# Designing a minibinder against a GCN5-related N-acetyltransferase

The surface this binder covers centers on a target helix rich in charged and polar side chains, and extends over a neighboring helix, several strands and nearby loops. The target is a GCN5-related N-acetyltransferase from the Terrabacteria group, and the binder has 80 residues.

Target sequence: MIVREATHNDIPAIAKVHVDTWRTTYRGIVPDEHLANLSYERRGNRWHEILNHNRENGYFTYVAEDESGEIIGFASGGEERTGDPVYQGELTAIYILQNQQGKGIGRCLVQAVAKKLHLSGINSMLVWVLVDNPACQFYAALGGKPVHEKEIEIGGKPLIEVAYGWMETGNLRGCL

Starting binder: SRAGRREARQRPASVIWLADFNQKSPEEQAILIADLKEIVAGAQIPEADRRELLEALSTQDLGKEVFFRINRVYFANAFR

Predicted complex (target, then binder):
Amino acid sequence: MIVREATHNDIPAIAKVHVDTWRTTYRGIVPDEHLANLSYERRGNRWHEILNHNRENGYFTYVAEDESGEIIGFASGGEERTGDPVYQGELTAIYILQNQQGKGIGRCLVQAVAKKLHLSGINSMLVWVLVDNPACQFYAALGGKPVHEKEIEIGGKPLIEVAYGWMETGNLRGCL
Amino acid sequence: SRAGRREARQRPASVIWLADFNQKSPEEQAILIADLKEIVAGAQIPEADRRELLEALSTQDLGKEVFFRINRVYFANAFR
């Protein structure tokens, strides 16, 4: 398994991982009609714009590639988007195919984002996650602490997000 | 001497995105406008702001300030 920066050739795979993981992770949380309306093509078009503007906007994306060359997960990060007074960095997205979870891939992706932030002088980070998402346990196991809460709306349904924060990302355990 | 990292990053990102839009083909612009409408429609922003930004996207009355506002909404929501 290799973690590397995403390229434009990865866009179809990133879009597939994104849509497929939404449909598995958020089943029973996000309205079924919203999940059914997700589109690989529309998500790919969005990732085309994200990757075109990553460098200019200070955001970056890593992919996890298995031994056969298949993309099985990805994560994005950059400067925290709202001007948080404590957390200067943000894990803006992380998605791993359901059948590839529980294998340490998430930790490797988080570490890659944290290292990239560190190279930019950013040593704190937060991630927003739906409170009902099992990934909350994953962030807590990595030493993240719940630091904020907010209400959001997805598919017309009010939901709660929690922010998990790391005051010092240098304490995150390395991959390999 | 330049200001802090935050000021430098915010300024180039806003200007570059507007110029890049105008260089796209009409087909690429239409695809991007549709995606921006989806993001603005689902964003957690005041209803008056949503209505104004959606109208601007629909009529393509897109000046520099409107693109700056849309770009901020985009980055808050695009990774979701």

Every structure and outcome here is a computational prediction, and none has been tested experimentally. Each round makes substitutions in the current lead, initially the starting binder, and is compared with it.

## The binder's middle loop and third helix

Round 1 tries Q44E, in a binder loop where the glutamine rests against target I152. The flag on Q44E is a large predicted affinity loss. No reliable pose emerges. A plausible reason is repulsion, since the new negative charge would sit near target E153 and E161.

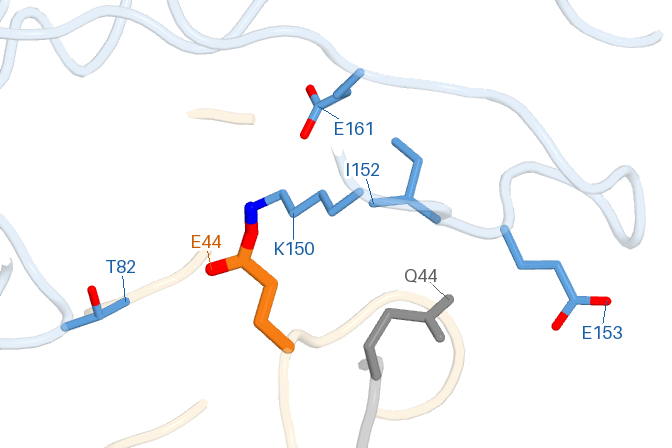
Q44E near target I152, E153 and E161, with the old side chain in gray, the new one in orange and target residues in blue. In every panel, a dashed line is a polar contact in that particular model; the description keeps to bonds found in a majority of the models.

Round 2 replaces the same glutamine, still against target I152, with Q44M. This variant's predicted affinity falls far below the current lead's, again without a dependable pose. Methionine is neutral, so charge cannot explain both results. The position may need glutamine's amide, which can donate hydrogen bonds as neither replacement can.

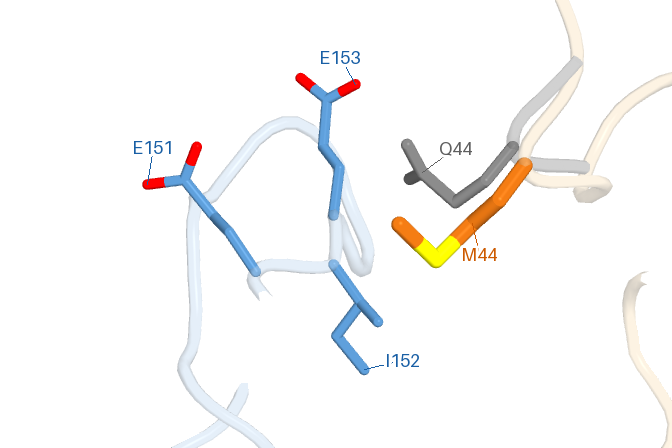
Q44M overlaid on the earlier design's pose, beside target E151, I152 and E153.

Round 3 makes L32I in the binder's third helix, where leucine lies against target E49. Introducing it is predicted to lower binding sharply, and the binder cannot be placed with confidence. Isoleucine branches closer to the backbone, which may suit both the helix and the local packing less well.

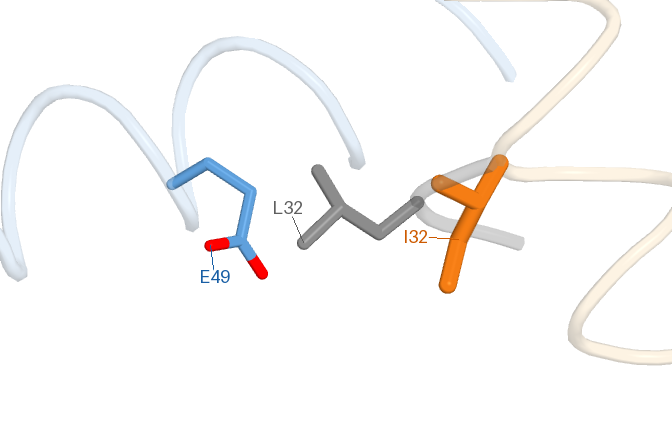
L32I beside target E49.

## The binder's fifth helix and amino terminus

Round 4 tests F75I in the fifth helix, where the phenylalanine's backbone hydrogen-bonds to target R81. The flag is a steep drop in predicted affinity, with no trustworthy pose. Isoleucine could make the same backbone bond, so the missing aromatic ring is the likelier cause.

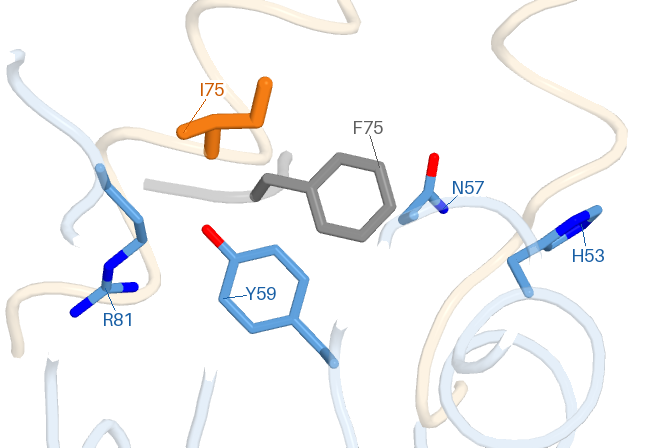
F75I overlaid on the earlier design's pose, with target H53, N57, Y59 and R81.

Round 5 combines F75W+A76K, at neighboring binder positions whose backbones both bond to target R81. Predicted affinity rises far above the current lead's, and both substitutions are carried forward.

W75 now lies against target I50, H53, N54, N57 and Y59, while K76 keeps the backbone bond. Binder A13 reaches target E56, and binder W17 and N71 hydrogen-bond to target E49 and N57 respectively, although binder R9 loses its salt bridge to target E79. The broad indole plausibly covers this partly aromatic patch better, but neither substitution is tested alone, so the credit stays shared.

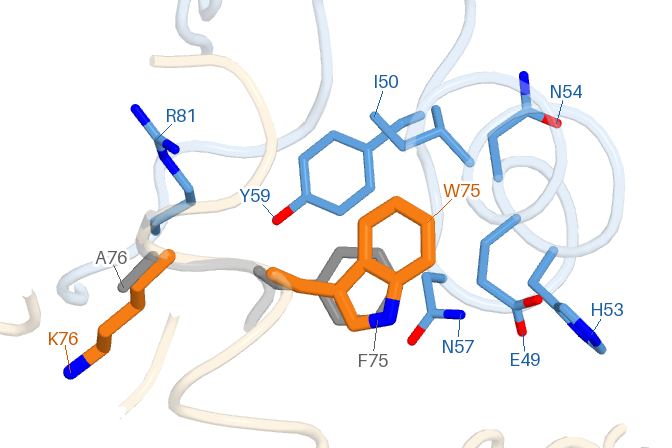
F75W+A76K with target I50, H53, N54, N57, Y59 and R81.

Round 6 makes R2M in the binder's first helix, where arginine has no persistent target contact. Introducing it is expected to lower binding greatly. Methionine makes no lasting contact either. Binder A78 and F79 gain contacts, while binder A13, D20 and N71 lose some along target H53, E56 and N57. The contacts do not explain how this distant change acts.

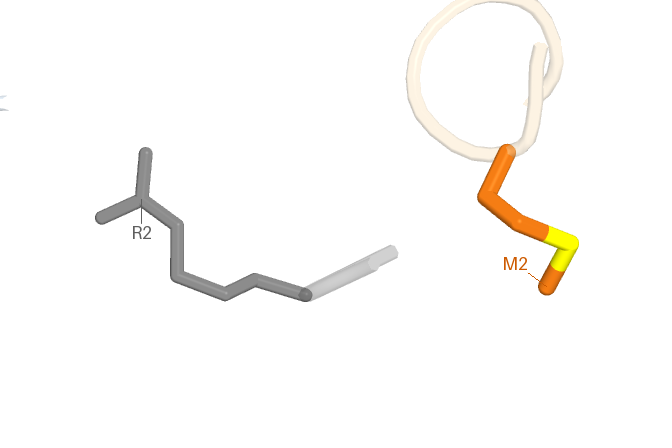
R2M, with the old binder overlaid on the new pose and no target residue close enough to draw.

Round 7 tries N71H in the fifth helix, where asparagine hydrogen-bonds to target N57. The flag here is a predicted affinity gain, and N71H joins the current lead. Histidine keeps the bond, and binder Y74 now settles against target E49. The compact ring may preserve the polar pairing while seating the helix better.

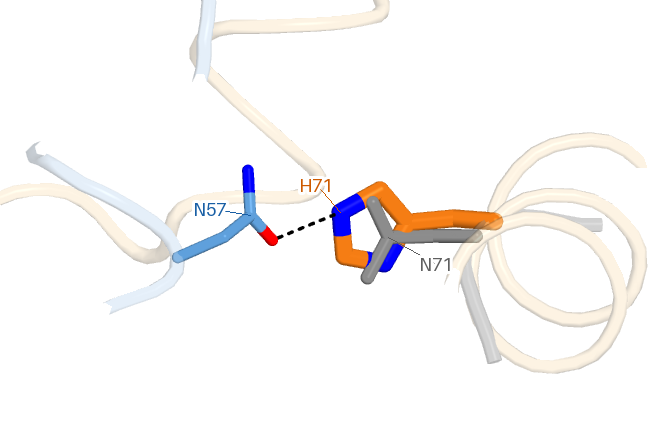
N71H beside target N57.

## The target's arginine patch and adjoining strands

Round 8 pairs I31Q+G42N in the third helix. The isoleucine packs against target N45, and the glycine grazes target E153. The variant's predicted affinity decreases relative to the current lead.

Q31 only brushes target N45, N42 finds no stable partner, and binder Q44 moves its hydrogen bond from the backbone of target E153 to that of E151. Looser packing or a displaced loop could be responsible. Either way, a polar side chain facing a polar residue does not guarantee a hydrogen bond.

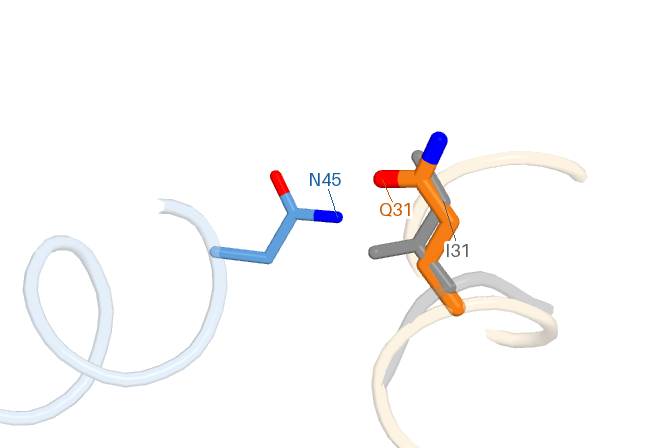
I31Q beside target N45.

Round 9 tests E38Y+I39D. Binder E38 forms salt bridges with target R42 and R46, and binder I39 leans on that same R46. Introducing the pair is predicted to weaken binding severely.

Y38 packs against and hydrogen-bonds to target R42, and D39 forms a salt bridge with target R46. However, binder D35 stops packing on that arginine, and binder A13 leaves target E56 and N57. The patch may prefer its original arrangement of acids beside a hydrophobic side chain, though the substitutions cannot be separated.

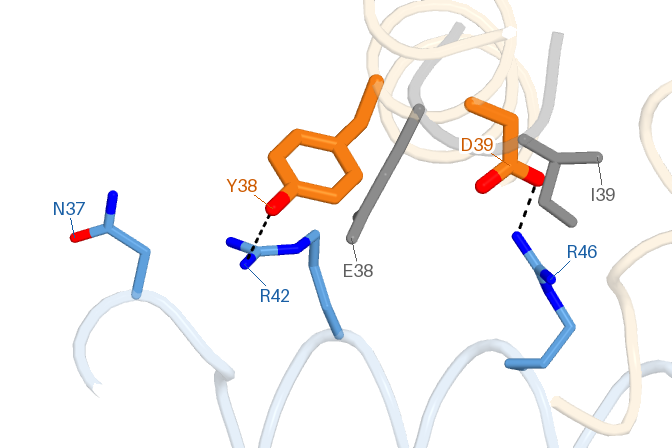
E38Y+I39D with target N37, R42 and R46.

Round 10 combines Q44E+R80L. Binder Q44 touches target I152 and bonds to the backbone of target E153. The binder's terminal R80 rests on target W22, pairs with target E161, and makes backbone hydrogen bonds with target H18, W22 and R43. The flag on this pair is a predicted affinity loss.

E44 merely skims target E151. L80 keeps the W22 packing and R43 bond but loses the other links, and binder W75 loses its backbone bond to target R81. Both substitutions make the binder more negative beside an acidic region, which probably hurts, although Q44E no longer costs the pose in this background.

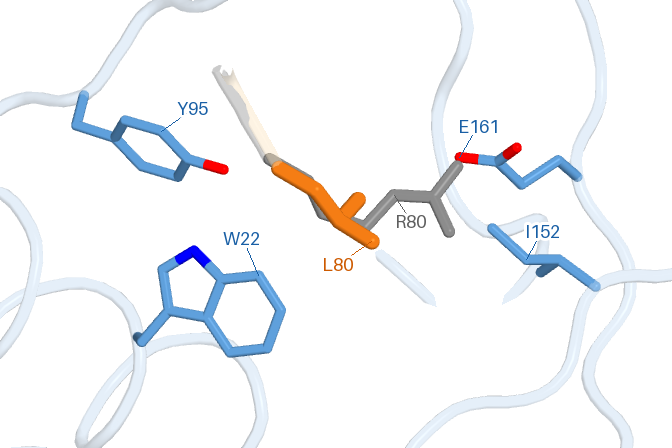
R80L with target W22, Y95, I152 and E161.

Round 11 makes D35H+F79L. Binder D35 packs and forms a salt bridge with target R46, while binder F79, in the terminal loop, nestles among target W47, I50, Y59, S76 and T92. This variant falls far below the current lead in predicted affinity, and no convincing pose is found. Removing the acid, shrinking the pocket residue, or both could account for it.

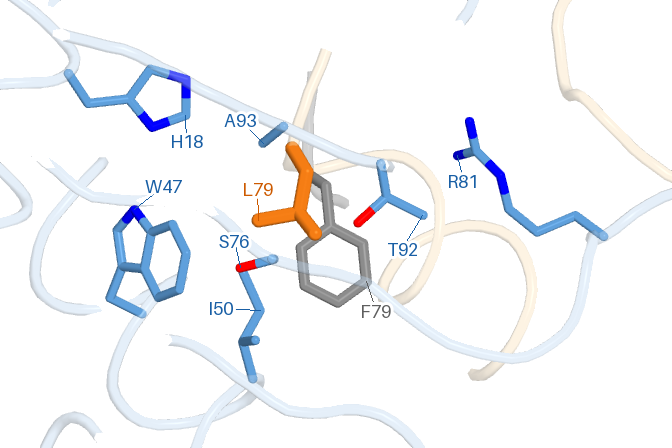
F79L with target H18, W47, I50, S76, R81, T92 and A93.

## Along the target's central helix and its pocket

Round 12 tries W17N in the binder's second helix, where tryptophan hydrogen-bonds to target E49 and lies against target H53. Introducing it is predicted to cut binding substantially.

N17 holds no consistent contact, and the pose shifts. Binder V15 now meets target H53, while binder A13 and I16 lose target N57 and E56 respectively. Asparagine can donate hydrogen bonds too, but probably lacks the reach and surface to hold this helix in position.

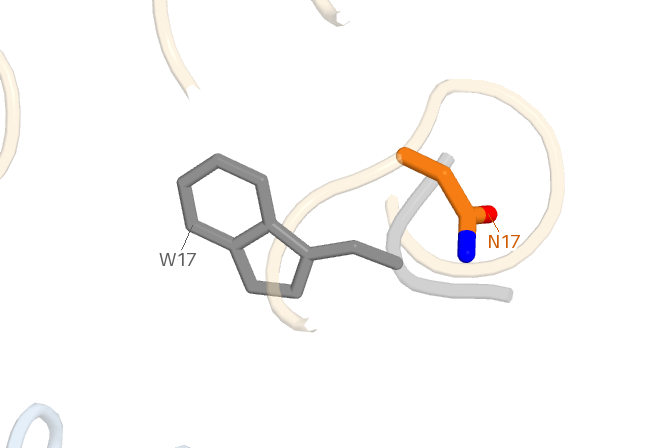
W17N, with the old binder overlaid on the new pose and no target residue near enough to show.

Round 13 tests H71R, replacing the histidine that hydrogen-bonds to target N57. The flag is a decline in predicted affinity. Arginine keeps the bond, but binder A13 no longer packs on target N57. Asparagine, histidine and arginine all make this bond, so their differences more likely come from fit, with arginine perhaps too long and flexible.

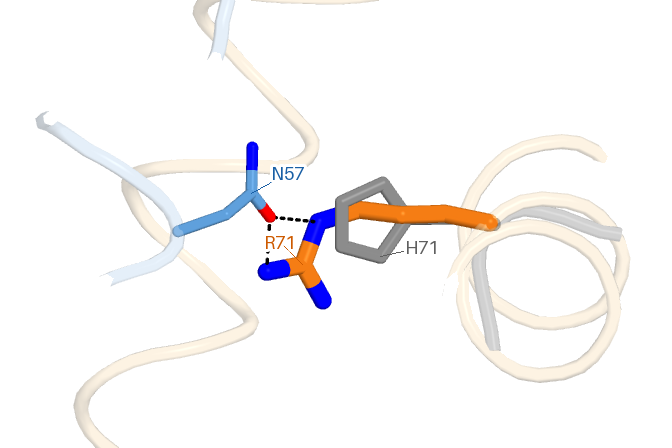
H71R beside target N57.

Round 14 pairs D35Q+Y74M, changing the binder acid that engages target R46 and the tyrosine that rests on target E49. The variant's predicted affinity is much lower than the current lead's, with no credible pose. Both rounds that remove D35 end this way, which suggests its salt bridge matters, though each includes another substitution.

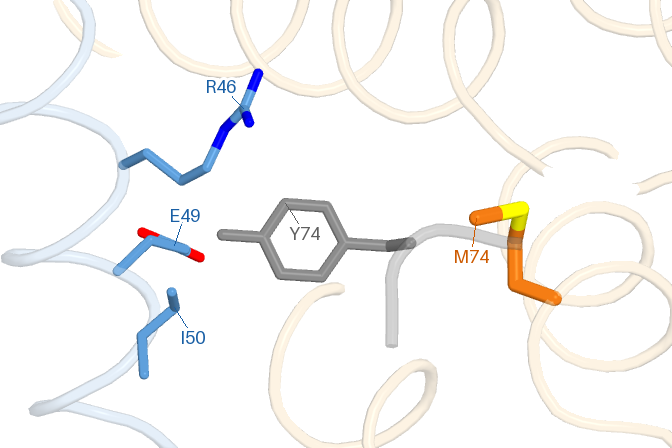
Y74M overlaid on the earlier design's pose, with target R46, E49 and I50.

Round 15 combines A13N+F79L. Binder A13 sits against target E56 and N57, and binder F79 occupies the pocket around target W47. Introducing these is expected to lower binding.

N13 retains only target E56. L79 still touches target W47, I50 and Y59 and gains a backbone bond to target R81, but misses target S76 and T92. Binder W75 and R80 also lose contacts, so leucine may underfill the pocket and unsettle its neighbors. Because a pose survives with F79L here, D35H becomes the stronger suspect in round 11.

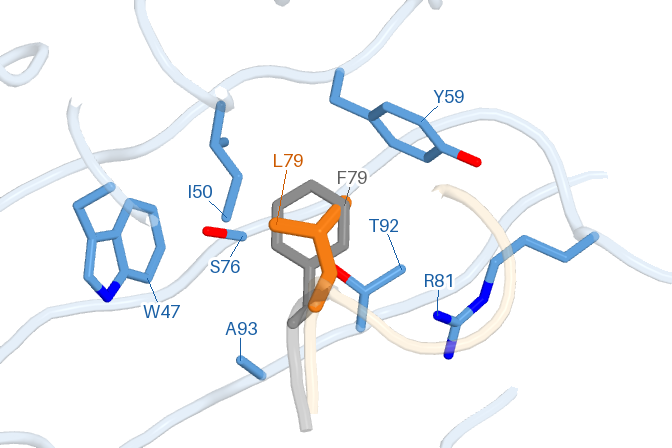
F79L with target W47, I50, Y59, S76, R81, T92 and A93.

Round 16 makes E38P, replacing the binder glutamate that bridges target R42 and R46. The flag on E38P is a predicted affinity loss. Proline makes no lasting contact, and binder Q44 and W75 lose their bonds to target E153 and R81 respectively. Lost charge and a distorted helix are both plausible causes.

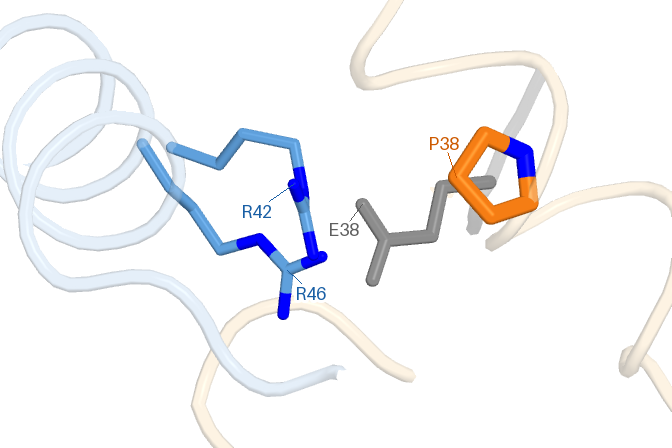
E38P beside target R42 and R46.

## The interface as a whole

The best design carries N71H+F75W+A76K. Its predicted binding is far better than the starting binder's, and its interface is modelled with confidence.

Final binder: SRAGRREARQRPASVIWLADFNQKSPEEQAILIADLKEIVAGAQIPEADRRELLEALSTQDLGKEVFFRIHRVYWKNAFR

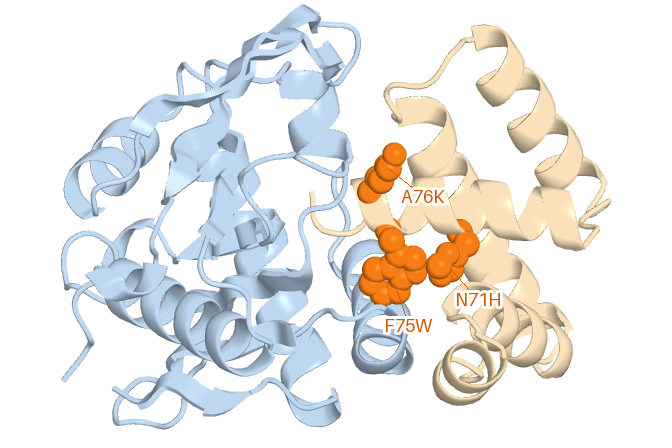
The final complex, with the target in pale blue, the binder in pale orange and side chains that differ from the start as orange spheres.

The predictions favor large aromatics on the binder: W17 against target E49 and H53, W75 (tested together with K76) across target I50, H53 and Y59, and F79 in the pocket by target W47. They favor acids at binder 35 and 38 facing the target's arginines, with hydrophobic I31, L32 and I39 alongside. Histidine is the best residue tried at binder 71, opposite target N57, while binder Q44 and R80 appear to suit the acidic strands.

Avoid shrinking the aromatics, removing those acids, or adding negative charge near target E153 and E161. Keep proline out of the binder's third helix, and treat even L32I or the distant R2M with caution, since both carry large predicted losses.